Side-chain chemistry of a nanobody against aryl-sulfate sulfotransferase

How can a binder cover exposed hydrophobic side chains while accommodating the charges beside them? This mostly helical site on an aryl-sulfate sulfotransferase from Alphaproteobacteria sets phenylalanine, leucines and alanines among glutamates, arginines and lysines. All structures and binding effects described here come from computational prediction, not laboratory measurement.

Target sequence: MLKKRSFTIQGHRTSVALEPEFWAAFDEAVAHDRITPTGWITQLDEARSTPLASAIRVELLRRAGLKLKQVQPDQ

Starting nanobody: EVQLVESGGGLVQPGRSLTLSCAASGFTIEHLFMGWYRQAPGKQRELVAAILSSETYYADSVKGRFTISRDNAKNSIYLQMNSLRPEDTALYYCAAKNVRSGGGYWGQGTQVTVSS

In silico complex, binder last:
């Protein structure tokens, strides 16, 4: 189920709908980077060549994958 | 017991295809980050492909050649590897992210060797 959050991006109000698991990854990424949620979205919006929600999902996937590589439990 | 088991690796000639499988037990993968990683001798482990919900990600080196997929009924993910090259030679791992801890569950790996 998609959940919506709204952001003001360079003067424009934008709604983003993502799955709860992506919002969890988003909150983690924002905390890690120590910037505002809107700042995080704005940086990505400026760099993207695809629809915003898709670009966000892909970047969050990339970050989750890279982070997972660094942390590995013992057997 | 939580377990990820990879299979489908082997020795193949360049230009051929392989399908890797990863079966999960002890937990449900449907809403989790799942990824395929690989590690070649002397190199660091790298992310190859990932899936979360309906979204996928691919490393640039495999885009257009590899496809990740998930079958929730079989609690498994797959990696279809087409147009294999010698540089794809590596031990391939399946991994799942633990949402609460940020850590991961890892399989033991399946070897893929691409050689003429």
């Amino acid at each position: 189920m998609l959940k919506k959050r709204s952001f003001t991006i360079q003067g424009h109000r934008t709604s983003v709908a993502l799955e709860p698991e992506f919002w969890a990854a988003f909150d983690e990424a924002v905390a890690h980077d120590r910037i505002t949620p809107t700042g995080w979205i704005t940086q990505l919006d400026e760099a993207r060549s695809t629809p915003l929600a898709s670009a966000i999902r892909v970047e969050l996937l990339r970050r989750a994958g890279l982070k997972l590589k660094q942390v590995q439990p013992d057997q | 017991e939580v377990q990820l088991v990879e299979s489908g690796g082997g020795l193949v000639q360049p230009g051929r295809s392989l399908t890797l499988s990863c079966a999960a037990s002890g937990f449900t993968i449907e809403h989790l980050f799942m990824g395929w990683y690989r590690q070649a001798p002397g190199k660091q482990r790298e992310l190859v492909a990932a899936i979360l919900s309906s979204e996928t990600y691919y490393a640039d080196s495999v885009k257009g050649r590899f496809t990740i997929s998930r079958d929730n009924a079989k609690n498994s993910i797959y990696l279809q590897m087409n147009s294999l090259r010698p540089e794809d030679t590596a031990l391939y791992y399946c991994a799942a992210k633990n949402v609460r801890s940020g850590g991961g569950y890892w399989g033991q790996g399946t070897q893929v060797t691409v050689s003429s």

Numbering runs sequentially along each chain and follows no antibody scheme. Initially, the binder's CDR2 faces target Glu19, Glu21, Phe22 and Leu61, while framework Tyr37 and Trp106 meet target Leu68 and Lys69. Each variant is built on and compared with the reference, meaning the best design so far.

1. Q: Does S53N+K97W improve recognition of the target? A: No, predicted recognition worsens sharply. In the reference, CDR2 Ser53 hydrogen-bonds to target Glu19, and CDR3 Lys97 forms a salt bridge with target Glu28. Trading that charge for a bulky ring may hurt, but the variant has no reliable pose and neither edit is isolated.

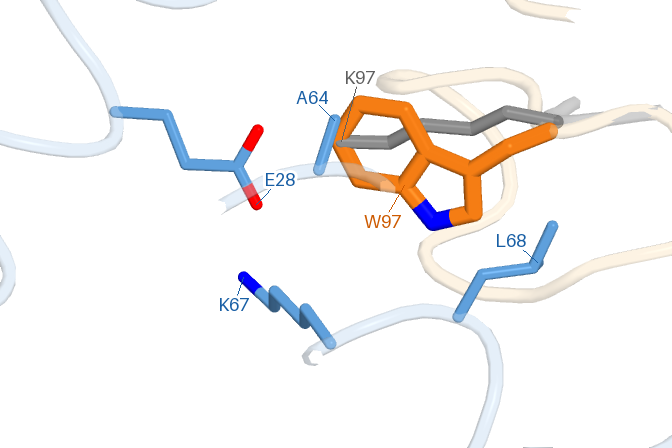
K97W laid onto the reference pose, with the old side chain gray, the new one orange, and target Glu28, Ala64, Lys67 and Leu68 blue. Throughout, dashed lines are the polar contacts of just the one model drawn; a bond that most other predictions lack is treated as absent in the text.

2. Q: What is the call on L52F+Y57F: keep, cut or indifferent? A: Cut; modelled binding is far worse. In CDR2, Leu52 rests against target Glu21 and Phe22, and Tyr57 against target Leu61 and Arg62. The edits add bulk and remove a hydroxyl, respectively, but the complex becomes too uncertain to show which matters.

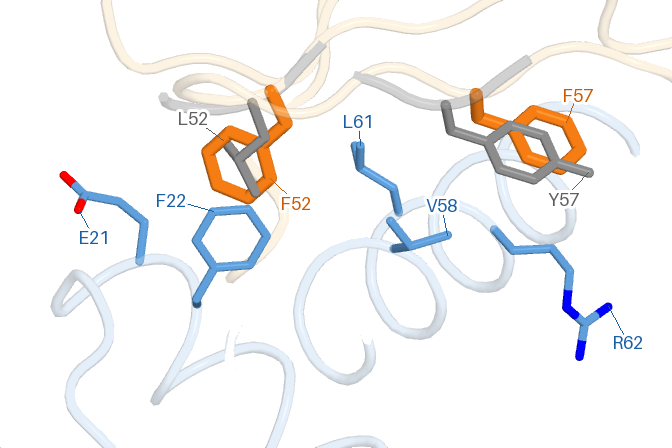
L52F+Y57F beside target Glu21, Phe22, Val58, Leu61 and Arg62.

3. Q: Would L52Y+K97Y count as affinity-maturing? A: No, it severely erodes predicted affinity. Tyrosines replace both the leucine against target Phe22 and the lysine paired with target Glu28. No dependable placement emerges, and either edit could be responsible.

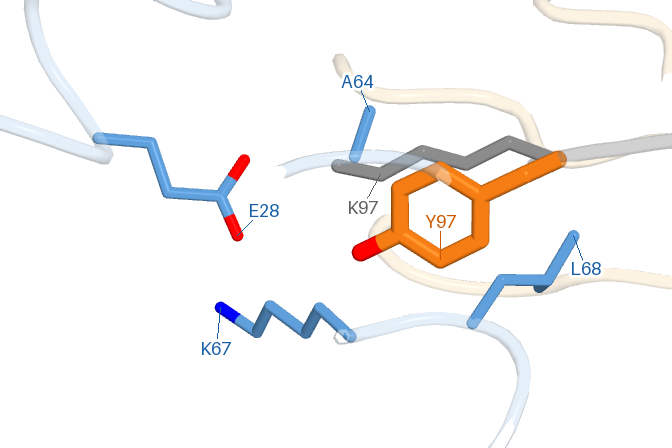
K97Y laid onto the reference pose near target Glu28, Ala64, Lys67 and Leu68.

4. Q: Does Y57D confer better recognition? A: No, computed recognition is about the same. Aspartate keeps the tyrosine's contact with target Leu61 but loses Arg62, despite their opposite charges. Binder Ala95 gains contact with target Leu68. The ring appears dispensable here, though the reference retains it.

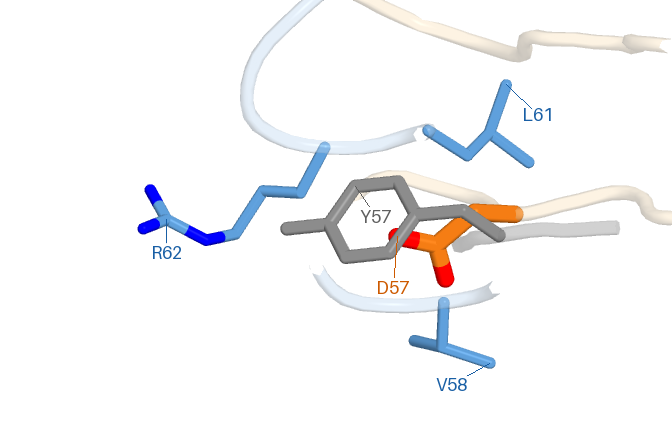
Y57D with target Val58, Leu61 and Arg62.

5. Q: Keep, cut or indifferent for L52I+S53V+G102P? A: Cut; predicted binding worsens. Isoleucine shifts the branch point beside target Phe22, valine cannot reproduce serine's hydrogen bond to target Glu19, and proline constrains a CDR3 position that had no consistent target contact. With the pose uncertain, the cause stays open.

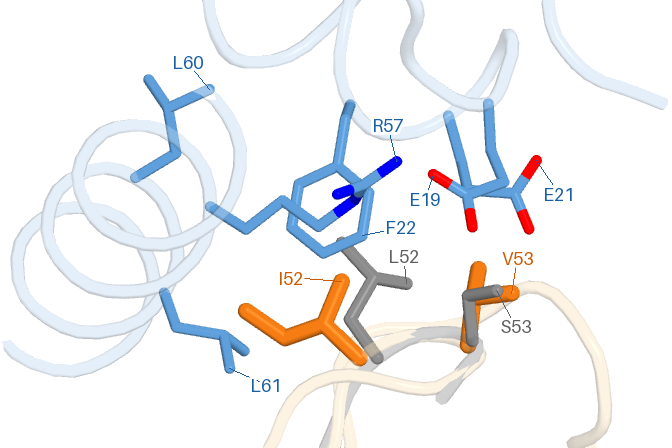
L52I+S53V laid onto the reference pose near target Glu19, Glu21, Phe22 and Leu61.

6. Q: Would S53D mature affinity? A: No, expected affinity stays flat. The hydrogen bond to target Glu19 gives way to packing against Glu19, Glu21 and Phe22, with a negative charge near both glutamates. Binder Arg100 reaches target Glu21, while binder Lys97 leaves target Leu68. Added packing may offset the repulsion.

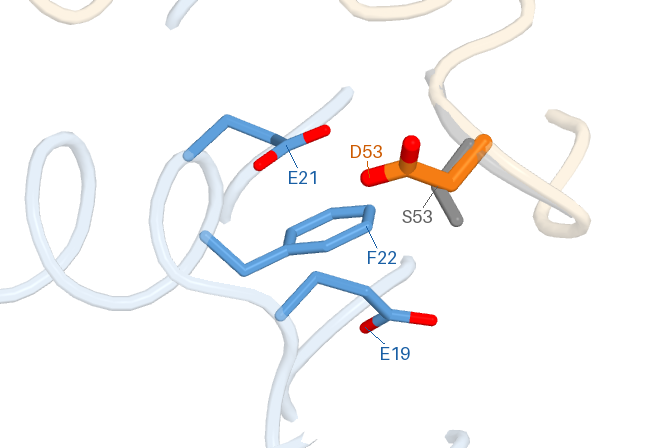
S53D beside target Glu19, Glu21 and Phe22.

7. Q: Does F33M+L52F improve recognition? A: No, modelled recognition is much poorer. CDR1 Phe33 covers target Leu61, Ala64, Gly65 and Leu68 in the reference. The variant puts a flexible chain there and adds a ring beside target Phe22. It cannot be placed reliably, so contacts do not explain the loss.

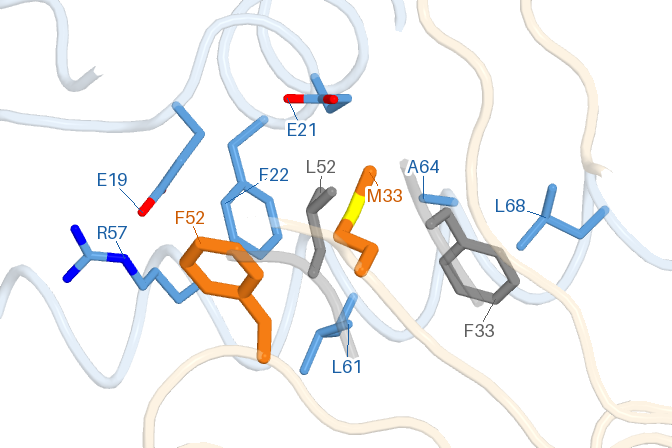
F33M+L52F with target Glu21, Phe22, Leu61, Ala64 and Leu68.

8. Q: What is the call on L52D+G102A+G103P? A: Cut; predicted binding falls steeply. Aspartate brings negative charge to where leucine met target Glu21 and Phe22, while CDR3 loses flexible glycines that made no lasting target contact. Repulsion or loop strain could contribute, but there is no trustworthy pose to check.

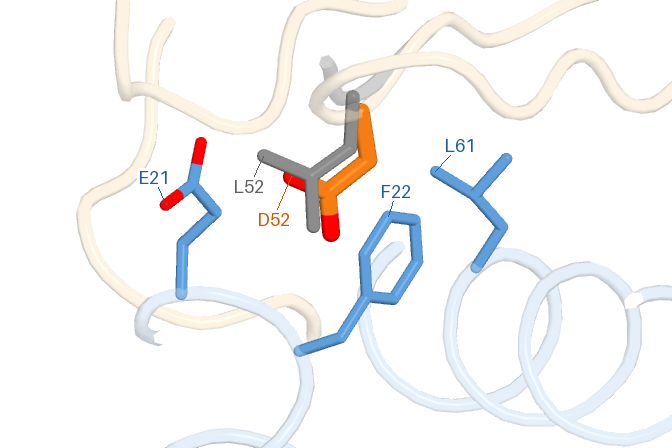
L52D laid onto the reference pose near target Glu21, Phe22 and Leu61.

9. Q: Is L52Y+S53G an affinity-maturing change? A: No, computed affinity erodes badly. Tyrosine needs more room than leucine beside target Glu21 and Phe22, and glycine lacks the hydroxyl that bonded to target Glu19. Either might account for the unresolved pose. The starting design remains the reference.

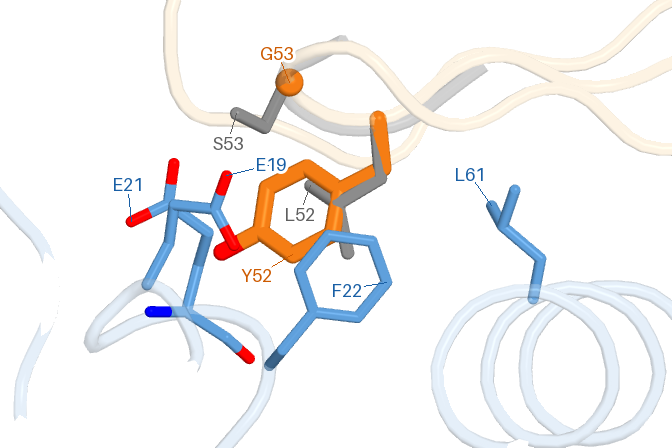
L52Y+S53G laid onto the reference pose near target Glu19, Glu21, Phe22 and Leu61.

10. Q: Does E55T+K97Y confer improved recognition? A: Yes, predicted recognition improves greatly. CDR2 Thr55 keeps glutamate's contacts with target Phe22, Arg57, Val58 and Leu61, plausibly avoiding the cost of burying a charge on a largely hydrophobic patch. Binder Tyr97 replaces the salt bridge to target Glu28 with a hydrogen bond and extends packing from Leu68 to Ala64 and Lys67. Binder Ala95 also meets target Leu68. Neither edit earns sole credit, though the result points toward L52Y as the trouble in variant 3. Both edits enter the reference.

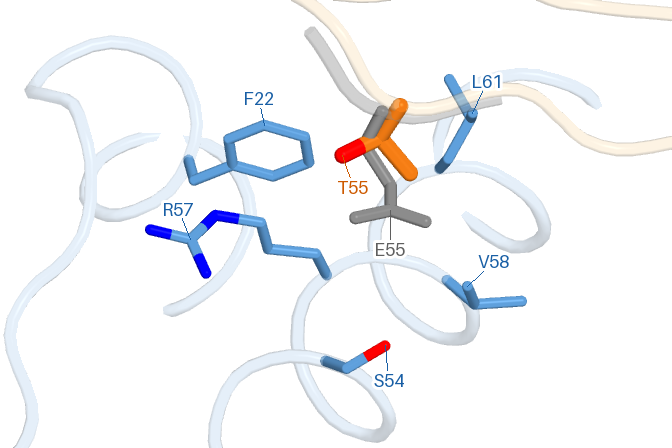
E55T among target Phe22, Arg57, Val58 and Leu61.

11. Q: Keep, cut or indifferent for F33V? A: Keep; modelled binding improves. Valine retains contact with target Leu61 and Ala64 but gives up Gly65 and Leu68, while framework Leu47 gains target Leu66. A compact hydrophobic residue may let the helix settle better against the binder. Val33 joins the reference.

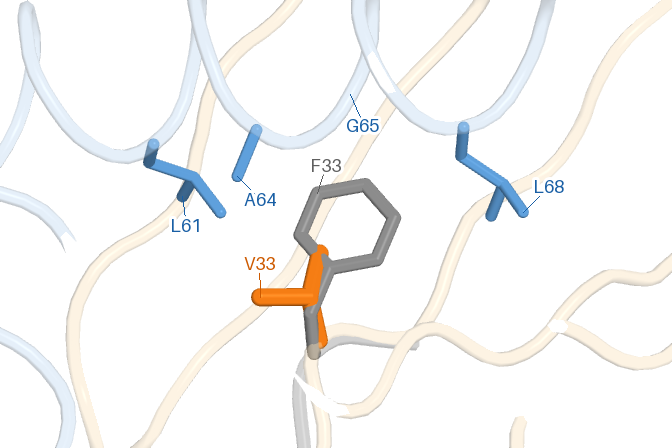
F33V facing target Leu61, Ala64, Gly65 and Leu68.

12. Q: Would Y57Q mature affinity? A: No, it erodes predicted affinity. Glutamine still touches target Leu61 and Arg62 and adds a hydrogen bond to the latter's backbone, while framework Arg45 reaches target Gln72. However, binder Val33 loses target Leu61, and binder Tyr37 and Leu47 lose target Gly65. The lost packing may outweigh the new bond.

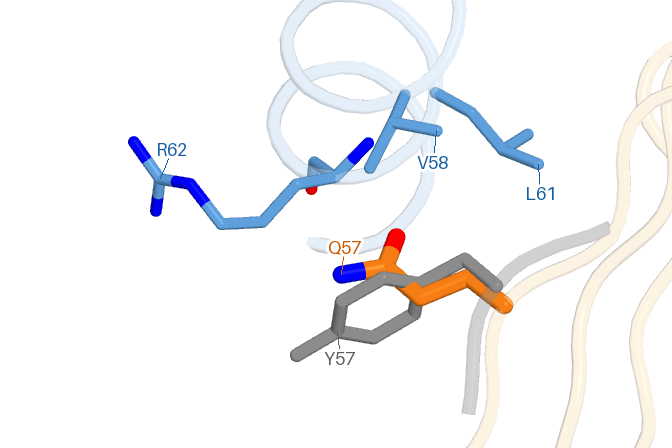
Y57Q with target Val58, Leu61 and Arg62.

13. Q: Does R100I improve recognition? A: No, computed recognition is essentially unaffected. Arginine and isoleucine alike only graze target Ala24 from CDR3, which probably explains why removing the charge matters little. The reference keeps Arg100.

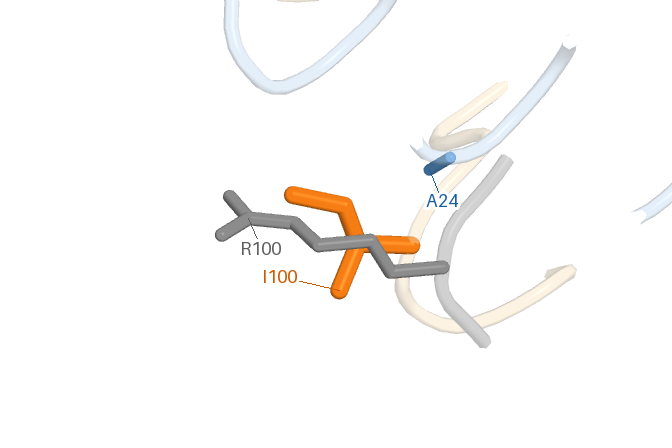
R100I near target Ala24.

14. Q: What is the call on V99M? A: Cut; expected binding is far weaker. CDR3 Val99 sits against target Ala24 and Ala25, whereas the longer methionine leaves Ala24, keeps Ala25 and reaches Glu21 and Ala64. These contacts do not explain so large a loss.

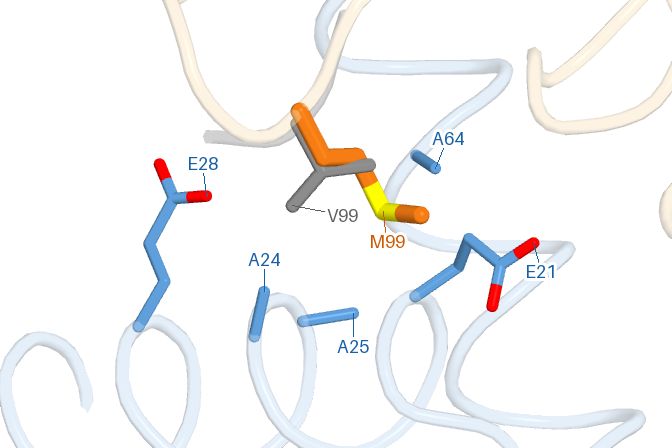
V99M among target Glu21, Ala24, Ala25, Glu28 and Ala64.

15. Q: Would L52S count as affinity-maturing? A: No, modelled affinity drops sharply. Serine touches target Phe22 but no longer Glu21, and the binder shifts. Binder Ser54 gains a hydrogen bond to target Glu19, but binder His31 loses its bond to target Glu21. Binder Val33 and Leu47 also part from target Ala64 and Leu66, respectively. Position 52 seems to need hydrophobic bulk that fits its surroundings.

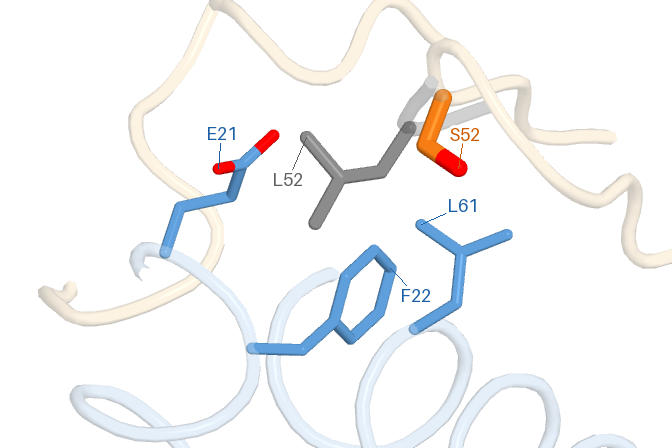
L52S beside target Glu21, Phe22 and Leu61.

16. Q: Does G104S confer better recognition? A: No, predicted recognition hardly moves. CDR3 Gly104 skims target Leu68, Val71 and Asp74; serine skims just Leu68 and Val71, while binder Arg45 picks up target Gln72. The position appears peripheral, and glycine stays.

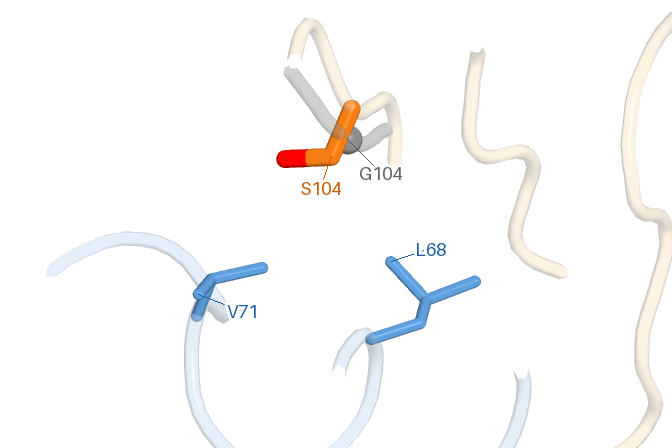
G104S near target Leu68 and Val71.

17. Q: Keep, cut or indifferent for L52F+V99M+R100I? A: Keep; computed binding improves. Binder Phe52 adds target Glu19 to leucine's contacts with Glu21 and Phe22. Binder Met99 gives up target Ala24 and spans Glu21, Phe22, Ala25 and Ala64, while position 100 goes from grazing target Ala24 to resting on Glu21. Binder His31 and Ser53 lose their hydrogen bonds to the target, and binder Val33 loses target Ala64. V99M alone is harmful, R100I alone is neutral and L52F features in earlier losses, so the edits may cooperate by enclosing target Glu21 and Phe22. All three enter the reference.

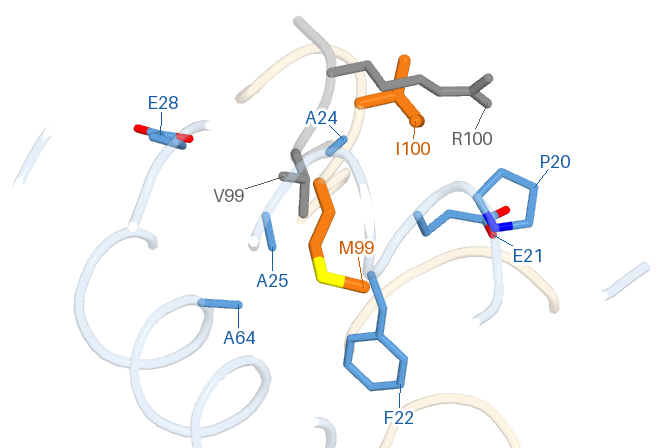
V99M+R100I around target Glu21, Phe22, Ala24, Ala25 and Ala64.

The best design overall is variant 17, which carries F33V+L52F+E55T+K97Y+V99M+R100I. It has a confidently modelled interface and is predicted to bind far better than the start.

Final sequence: EVQLVESGGGLVQPGRSLTLSCAASGFTIEHLVMGWYRQAPGKQRELVAAIFSSTTYYADSVKGRFTISRDNAKNSIYLQMNSLRPEDTALYYCAAYNMISGGGYWGQGTQVTVSS

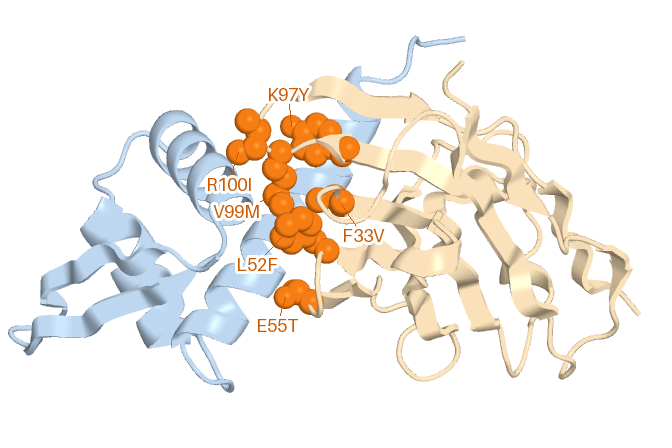
The whole final complex, with the target pale blue, the binder pale orange and side chains that differ from the start as orange spheres.

What does this target want from a binder? The predictions favor well-fitted, largely uncharged packing. Binder Val33, Ala50, Thr55 and Tyr57 gather around target Leu61, while binder Tyr37, Ala95, Tyr97 and Trp106 cover target Leu68. A compact hydrophobic residue is favored at 33, as is small, neutral threonine at 55 together with tyrosine at 97. Around target Glu21 and Phe22, the preference is for binder Phe52, Met99 and Ile100 as a set, with Leu52 and Val99 the safer choices otherwise. The framework contacts are untested by edits.

The predictions disfavor serine at binder position 52, glutamine at 57 and methionine introduced alone at 99. Aspartate, tyrosine and isoleucine at 52 are suspect too, though each appears only alongside other edits. An added hydrogen bond does not ensure a predicted gain, so judge each side chain together with the packing of its neighbours.